Designing a nanobody against an HPr domain-containing protein

The target is an HPr domain-containing protein from Eubacteriales, and the sequence used may be a single domain of it. All structures and binding effects described here are predicted by computation; none is measured in a laboratory.

Target sequence: MKTVTIKFGSVDNATSFVKAIEDFESHFDLIYGQYVVDAKSLLGVMTMDIRNKVDLRIMERENEMPTIMKAISPYIAA

Starting nanobody: QVQLQESGGGLVQPGGSLRLSCAASGFTFSEYNMYWVRQAPGEGREWVSVINWDTGITYYADSVKGRFTIARDNVKNTLYLLMDSLKSDDTAVYYCAALKLIPGRRNGIEHWGQGTQVTVSS

The two are predicted to dock like this:
Amino acid sequence: MKTVTIKFGSVDNATSFVKAIEDFESHFDLIYGQYVVDAKSLLGVMTMDIRNKVDLRIMERENEMPTIMKAISPYIAA
Amino acid sequence: QVQLQESGGGLVQPGGSLRLSCAASGFTFSEYNMYWVRQAPGEGREWVSVINWDTGITYYADSVKGRFTIARDNVKNTLYLLMDSLKSDDTAVYYCAALKLIPGRRNGIEHWGQGTQVTVSS
Repeated sequence: MKTVTIKFGSVDNATSFVKAIEDFESHFDLIYGQYVVDAKSLLGVMTMDIRNKVDLRIMERENEMPTIMKAISPYIAA
Repeated sequence: QVQLQESGGGLVQPGGSLRLSCAASGFTFSEYNMYWVRQAPGEGREWVSVINWDTGITYYADSVKGRFTIARDNVKNTLYLLMDSLKSDDTAVYYCAALKLIPGRRNGIEHWGQGTQVTVSS
């Protein structure tokens, strides 16, 4: 299980992020404060204040982590 | 006994307008983020708009920005989508959806309506 901090910054980026991860077998949670949502969830992702950083928790399956990290790299916060 | 019931769909010419309504019952409407999501034939669901439960902040997909307006009435427990300058690409079934986030509960509580058809055709 790996956690990275990400930021969308725009509605288009949030949509692109969901599309980038939706086909992985791995599970993804977005965590902000006390709330947890499935990062593949259309409604859950759009509940966030997209200007803020959020934590992505990755529960790897099928040895996908290298490919996942490449796919999400545009969203990783500094 | 939770219900989200959409209405106001129909056939409209390009450039026309429609107002969709979504009547909510069986849950505390004012505590939920509210959404419009649409699905064209043979395609996946496309997020259209959201209105936040506590701040009232709205977001729109780029494809509808400037043409559609989401609004809610917490007294009448009703969500609206005002659709102007309609195009053929807006043809879809439009769904009303609700989400309440709950600390410690993954994905919170989510409700969906049955959808209303909007057809934009000359």

Residues are numbered sequentially along each chain, without an antibody numbering scheme. The starting nanobody sits across a target helix and a neighboring strand. Binder Y35, A97, L99, E110 and W112 gather around L43 of the helix, while framework W47 lies against target V11, L42 and M46. In CDR2, Y59 rests on target I50. CDR3 reaches along the strand, where binder R106 forms salt bridges with target D29 and D38, and binder N107 hydrogen-bonds to the backbone of target V36 and D38. Framework D62 sits near a like charge, target D12. This is the first working design.

Y59Q/G104E scores about level with the start. In CDR2, the glutamine keeps the tyrosine's contact with target I50 and adds a hydrogen bond to the backbone of target M48. In CDR3, G104 only grazes target Q34, whereas E104 pairs with it backbone to backbone, and binder L101 also reaches target V37. The added contacts bring no net gain, perhaps because losing the aromatic ring offsets them. The working design stays as it is.

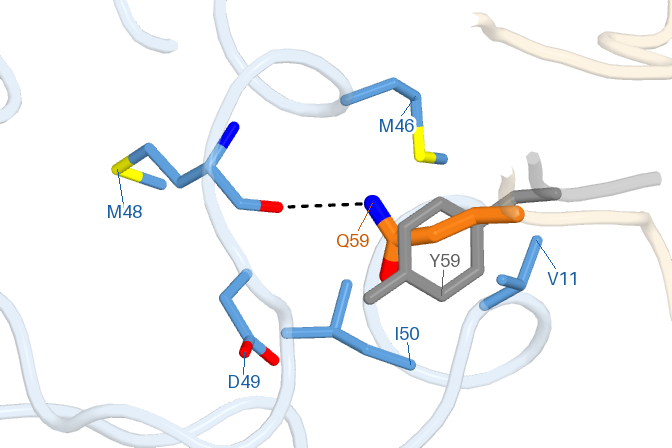
Y59Q is shown with target V11, M46, M48, D49 and I50, with the old side chain in gray, the new one in orange and target residues in blue. In every panel, a dashed line is a polar contact in that particular model; the text follows the consensus of the predictions, so the two can differ.

N52L/E110V scores above the working design. Binder N52 in CDR2 hardly reaches target T47, but leucine settles against it, and binder V50 and Y59 pick up target M46. In CDR3, V110 gives up the glutamate's contact with target L43, and binder A97 loses that residue too. Better coverage of the helix may help, as may removing a charge from beside a leucine, but the two effects cannot be separated here. Both swaps carry forward.

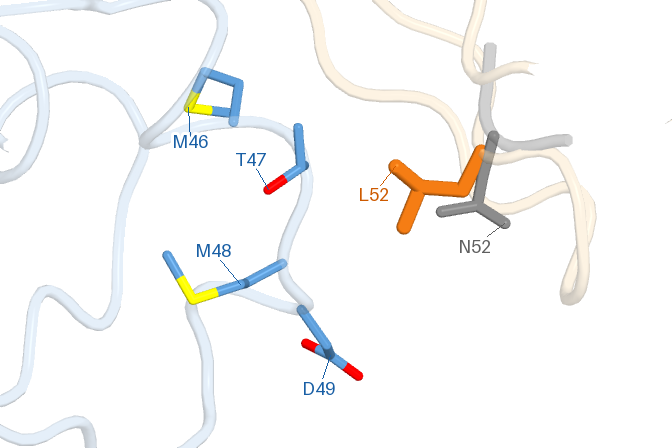
N52L is shown with target M46, T47, M48 and D49.

L99F/R106L, both in CDR3, scores below the new working design. F99 keeps the leucine's contacts with target L43 and T47 and adds G44. L106 lies on target V36 and V37, but lacks the arginine's salt bridge to D29 and its contact with D38. Binder V50 and L52 also come away from the helix. The lost charge pairing is a plausible cost, and the larger ring may shift CDR2 as well. Neither swap is kept.

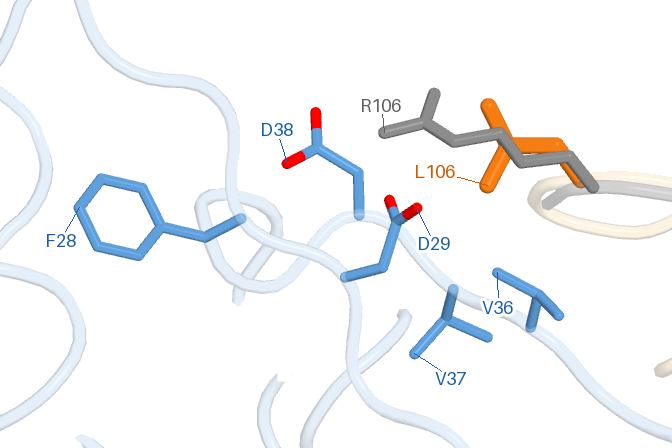
R106L is shown with target F28, D29, V36, V37 and D38.

Y35F, a single swap in CDR1, scores above the working design. The tyrosine touches target L43 and hydrogen-bonds to its backbone. Phenylalanine gives up that bond, stays on L43 and also meets target T47. A fully nonpolar ring seems to suit this part of the helix, possibly because the hydroxyl's bond does not repay the cost of taking it out of water. F35 joins the working design.

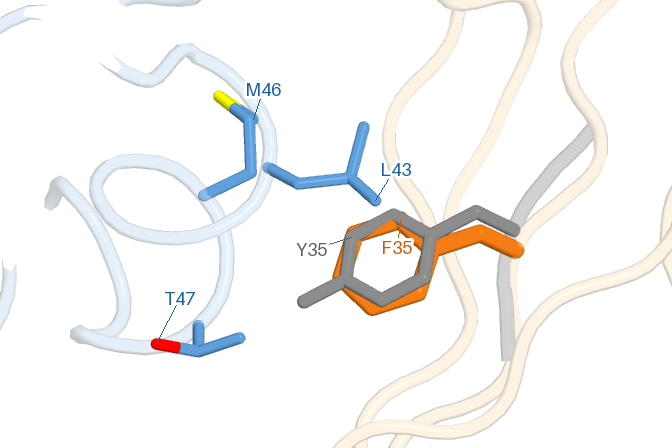
Y35F is shown with target L43, M46 and T47.

With L52Q/N107Y, the design scores above its predecessor. Q52 still lies against target T47 and now hydrogen-bonds to the backbone of target M46, T47 and M48. An amide suits the end of a helix, where backbone groups often lack partners. Y107 loses the asparagine's bonds to target V36 and D38 and finds no lasting contact. Elsewhere, binder Y59 gains a bond to the backbone of target I50, R106 presses closer to target D29, and L101 trades target T47 for V37. The glutamine offers the clearest explanation, though it is not tested alone. Both swaps are kept.

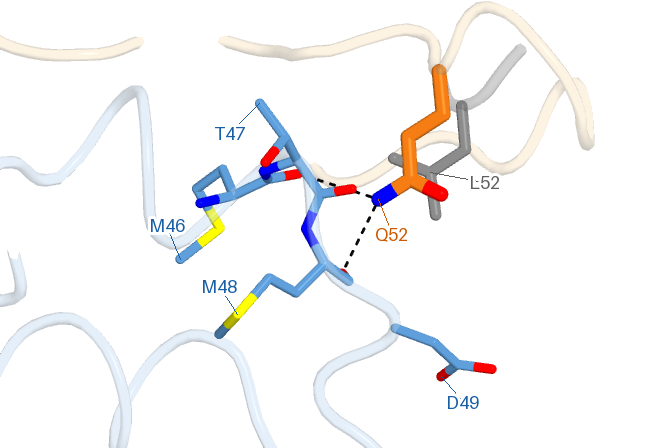
L52Q is shown with target M46, T47, M48 and D49.

I102P scores below the working design. This CDR3 position only brushes target Y35 with either side chain, while neighboring binder L101 moves from target V37 back to T47. Direct contacts at 102 do not explain the drop. Proline restricts the backbone and may bend the loop into a less suitable shape. I102 stays.

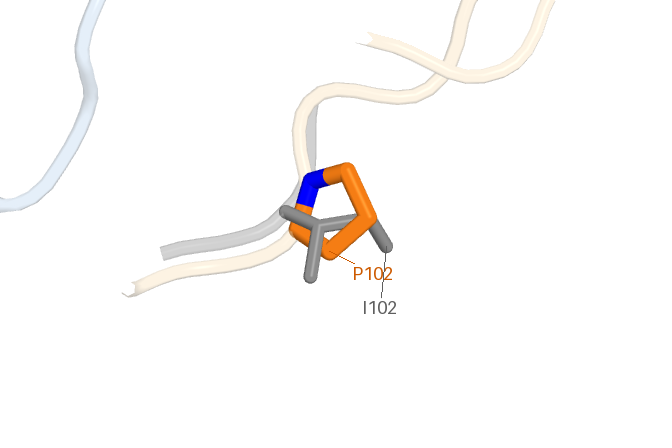
I102P is shown, with no target residue near enough to draw.

The F35E/R106Y design scores below the working design. The nanobody takes a different pose, in which E35 forms a salt bridge with target R57 in place of the phenylalanine's contact with L43. Y106 lands on target L43, and the arginine's bridges to target D29 and D38 are gone. The pair puts a charge at a nonpolar contact and removes one from an acidic patch, so either swap could unsettle the original pose. Both are dropped.

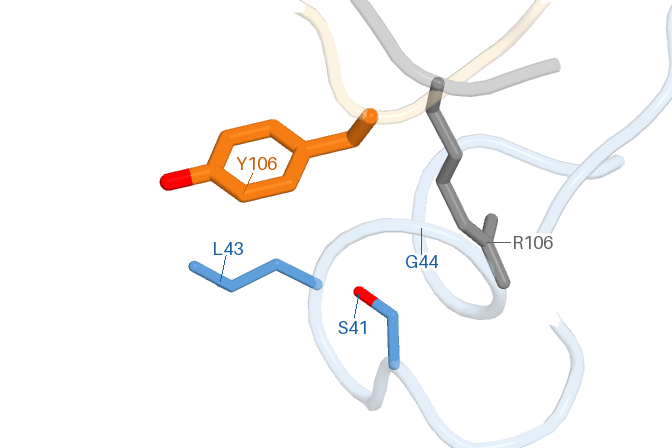
R106Y is shown with target S41, L43 and G44, with the old binder laid onto the new pose.

N33T/Y59M scores far below the working design. In CDR1, threonine touches target T47 just as asparagine does. In CDR2, methionine keeps target I50 and reaches M46, but loses the tyrosine's contact with V11 and its bond to the I50 backbone. Binder W47 also loses target L43 and V50 loses target M46, although L101 gains target T47. The contacts point toward position 59, where methionine has no hydroxyl to offer, but N33T may contribute. The working design is unchanged.

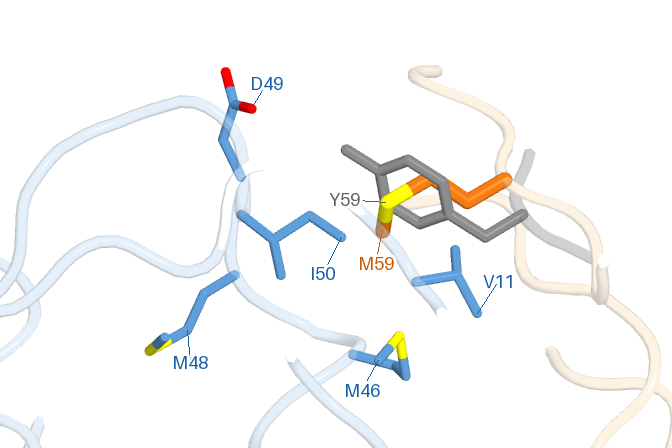
Y59M is shown with target V11, M46, M48, D49 and I50.

V50L/Y59V, a pair within CDR2, scores far below the working design. Although larger than valine, binder L50 only skims target M46 and T47, where V50 sits against M46. The short V59 scarcely reaches target V11 and loses target I50 altogether. Binder Q52 loses its bonds to target M46 and M48, and W47 leaves target L43. These CDR2 residues appear to fit as a group, and hydrophobic character alone does not preserve that fit. Both swaps are set aside.

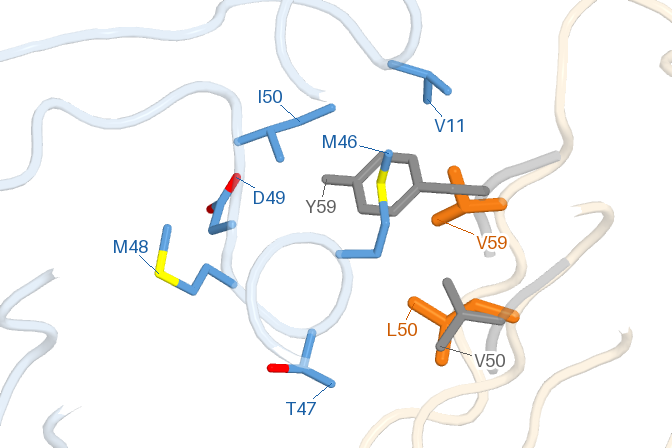
Y59V and V50L are shown with target V11, M46, T47, M48, D49 and I50.

With N33S/Y107S, the design scores below the working design. S33 keeps the contact with target T47, and position 107 has no stable partner before or after. Binder W47 loses target L43, while L101 gains target Y32 and T47, and R106 bonds to the backbone of target F28. Contacts at the swapped positions leave the result unexplained, though smaller side chains might support the loops less well. N33 and Y107 remain.

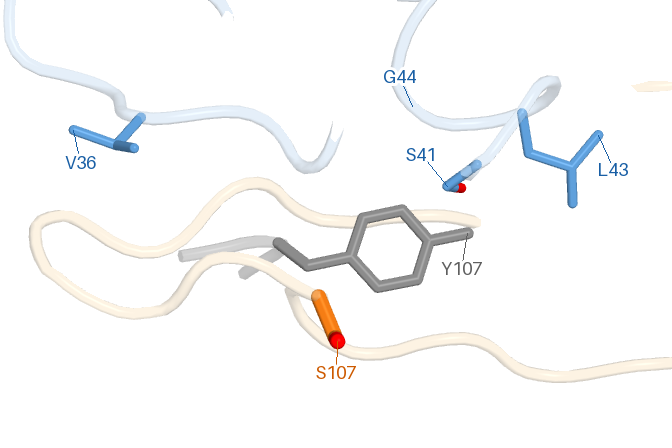
Y107S is shown with target V36, S41, L43 and G44.

T58K scores about the same as the working design. Neither threonine nor lysine at this CDR2 position holds a contact with the target, so the new positive charge presumably has nothing there to act on. The swap is not carried forward.

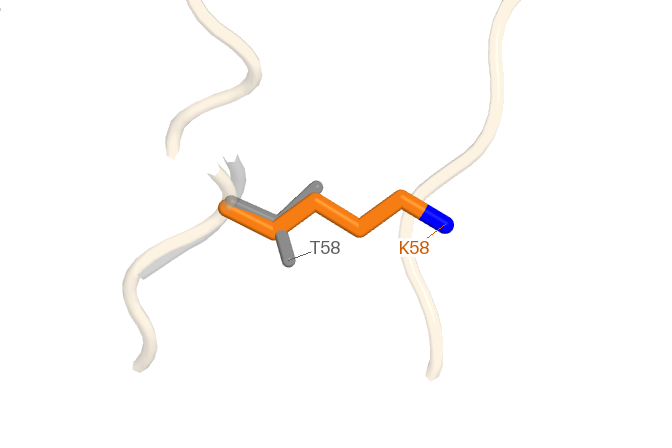
T58K is shown, with no target residue near enough to draw.

V50F/R106S scores far below the working design. F50 touches target T47 as well as M46, but binder Q52 loses its backbone bonds to both, which suggests that the ring crowds it. S106 is left with only a faint contact to target V36 in place of the salt bridges to D29 and D38. Binder W47 loses target L43, and L101 gains target T47. Both the helix side and the strand side are disturbed, so the loss cannot be assigned to one swap. Neither is kept.

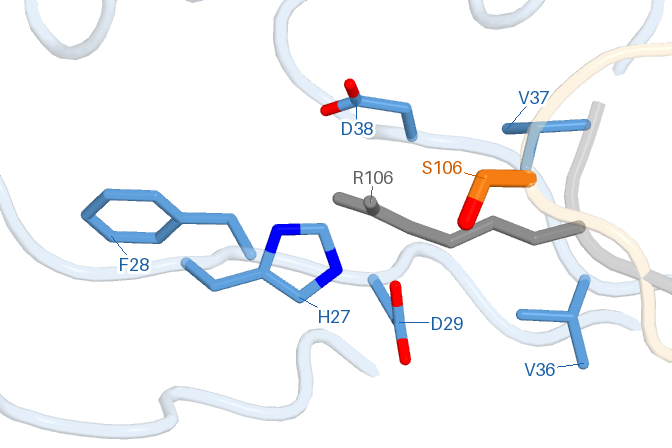
R106S is shown with target H27, F28, D29, V36, V37 and D38.

The F35Y/R105K design scores below the working design. Binder Y35 regains its hydrogen bond to the backbone of target L43, while CDR3 position 105 only grazes target V36 as either arginine or lysine. Binder L101 gains target T47, but W47 loses target L43 and Y59 loses its bond to target I50. This agrees with the earlier preference for phenylalanine, although the lysine may share the cost. F35 and R105 stay.

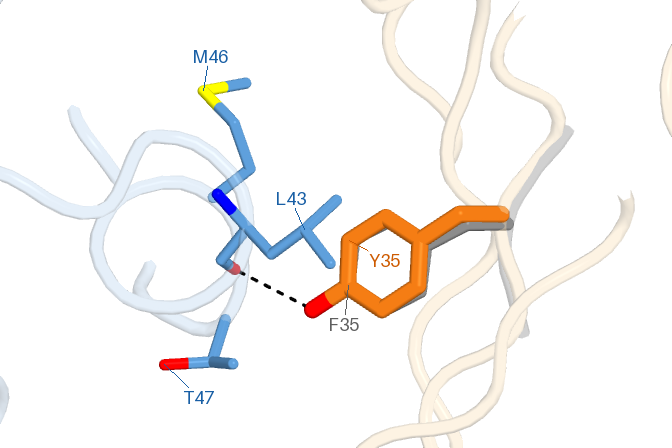
F35Y is shown with target L43, M46 and T47.

L99G, on its own, scores far below the working design. This CDR3 leucine lies against target L43 and T47, one helical turn apart, and glycine has no side chain to reach either. Binder R106 also sits less closely against target D29. The swap probably leaves a gap in the nonpolar center of the interface and may loosen the loop as well. L99 is retained.

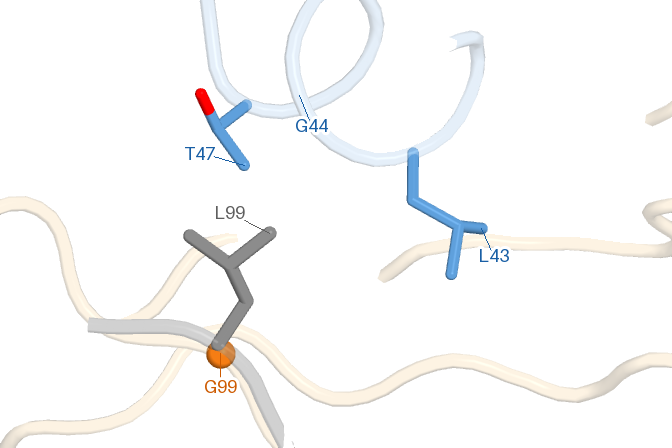
L99G is shown with target L43, G44 and T47.

With F35Y/Y107G, the design scores far below the working design. Binder Y35 again bonds to the backbone of target L43, and W47 again loses that residue. G107 pairs with the backbone of target V36, which Y107 does not, and binder R106 adds a bond to the backbone of target F28. Extra hydrogen bonds thus do not ensure better predicted binding. Since both designs that shrink Y107 fall back, its bulk may help shape CDR3, but each includes another swap. The pair is discarded.

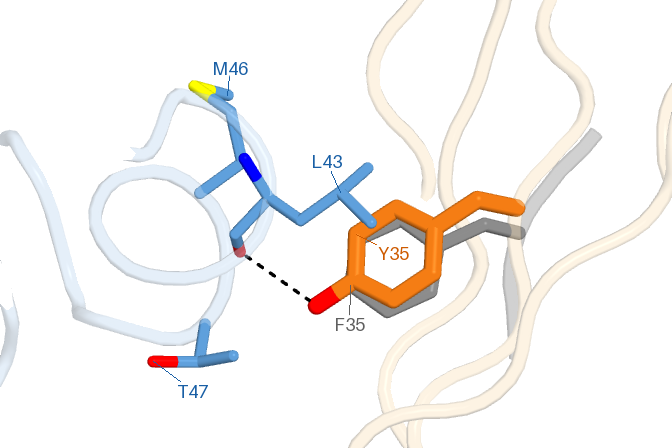
F35Y is shown beside target L43, M46 and T47.

F35T scores below the working design. Threonine still touches target L43, and binder A97 now reaches it too. A small, partly polar side chain probably covers the leucine less fully than a phenyl ring does, which fits the preference for nonpolar bulk at this position. F35 stays.

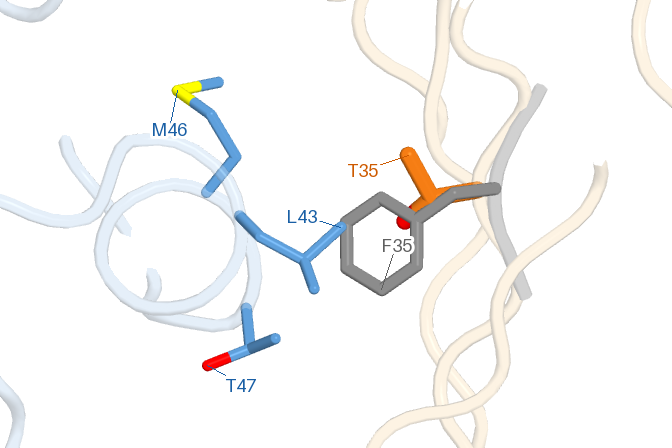
F35T is shown with target L43, M46 and T47.

The best design overall is the one reached with L52Q/N107Y. Relative to the start it carries Y35F/N52Q/N107Y/E110V. It scores far above the starting nanobody, and its interface is predicted with confidence.

Final nanobody: QVQLQESGGGLVQPGGSLRLSCAASGFTFSEYNMFWVRQAPGEGREWVSVIQWDTGITYYADSVKGRFTIARDNVKNTLYLLMDSLKSDDTAVYYCAALKLIPGRRYGIVHWGQGTQVTVSS

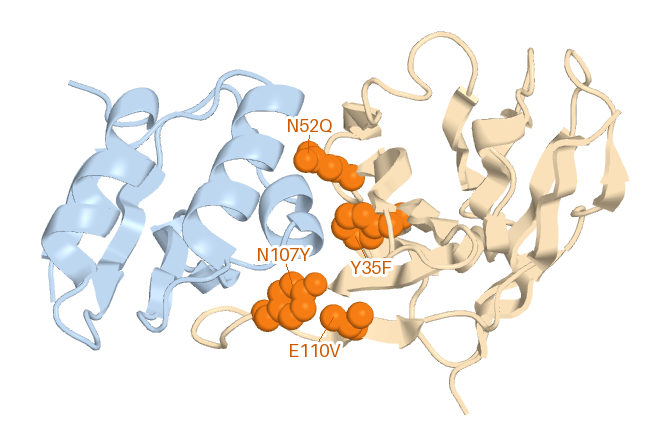
The whole final complex is shown with the target in pale blue, the binder in pale orange and the side chains that differ from the start as orange spheres.

Against this target, the predictions favor nonpolar cover over the helix bearing L43, M46 and T47, supplied by binder F35, W47, V50, L99 and W112. Single swaps give the firmest evidence: phenylalanine at 35 outperforms tyrosine and threonine, and leucine at 99 far outperforms glycine. Around that center they favor well-placed polar groups, though this evidence comes from paired swaps. Glutamine at 52 bonds to the backbone at the end of the helix, tyrosine at 59 spans target V11 and I50, and arginine at 106 meets target D29 and D38. Binder Y107 and V110 belong to the favored design without steady target contacts, so their own contributions remain uncertain.

The predictions disfavor stripping the side chain from binder position 99 or putting proline at 102. Designs that enlarge V50, remove the charge at 106, place a charge at 35, shrink Y107 or put methionine or valine at 59 also fall back, each alongside another swap. They give little reason to pursue a new hydrogen bond if it disturbs the nonpolar fit around target L43.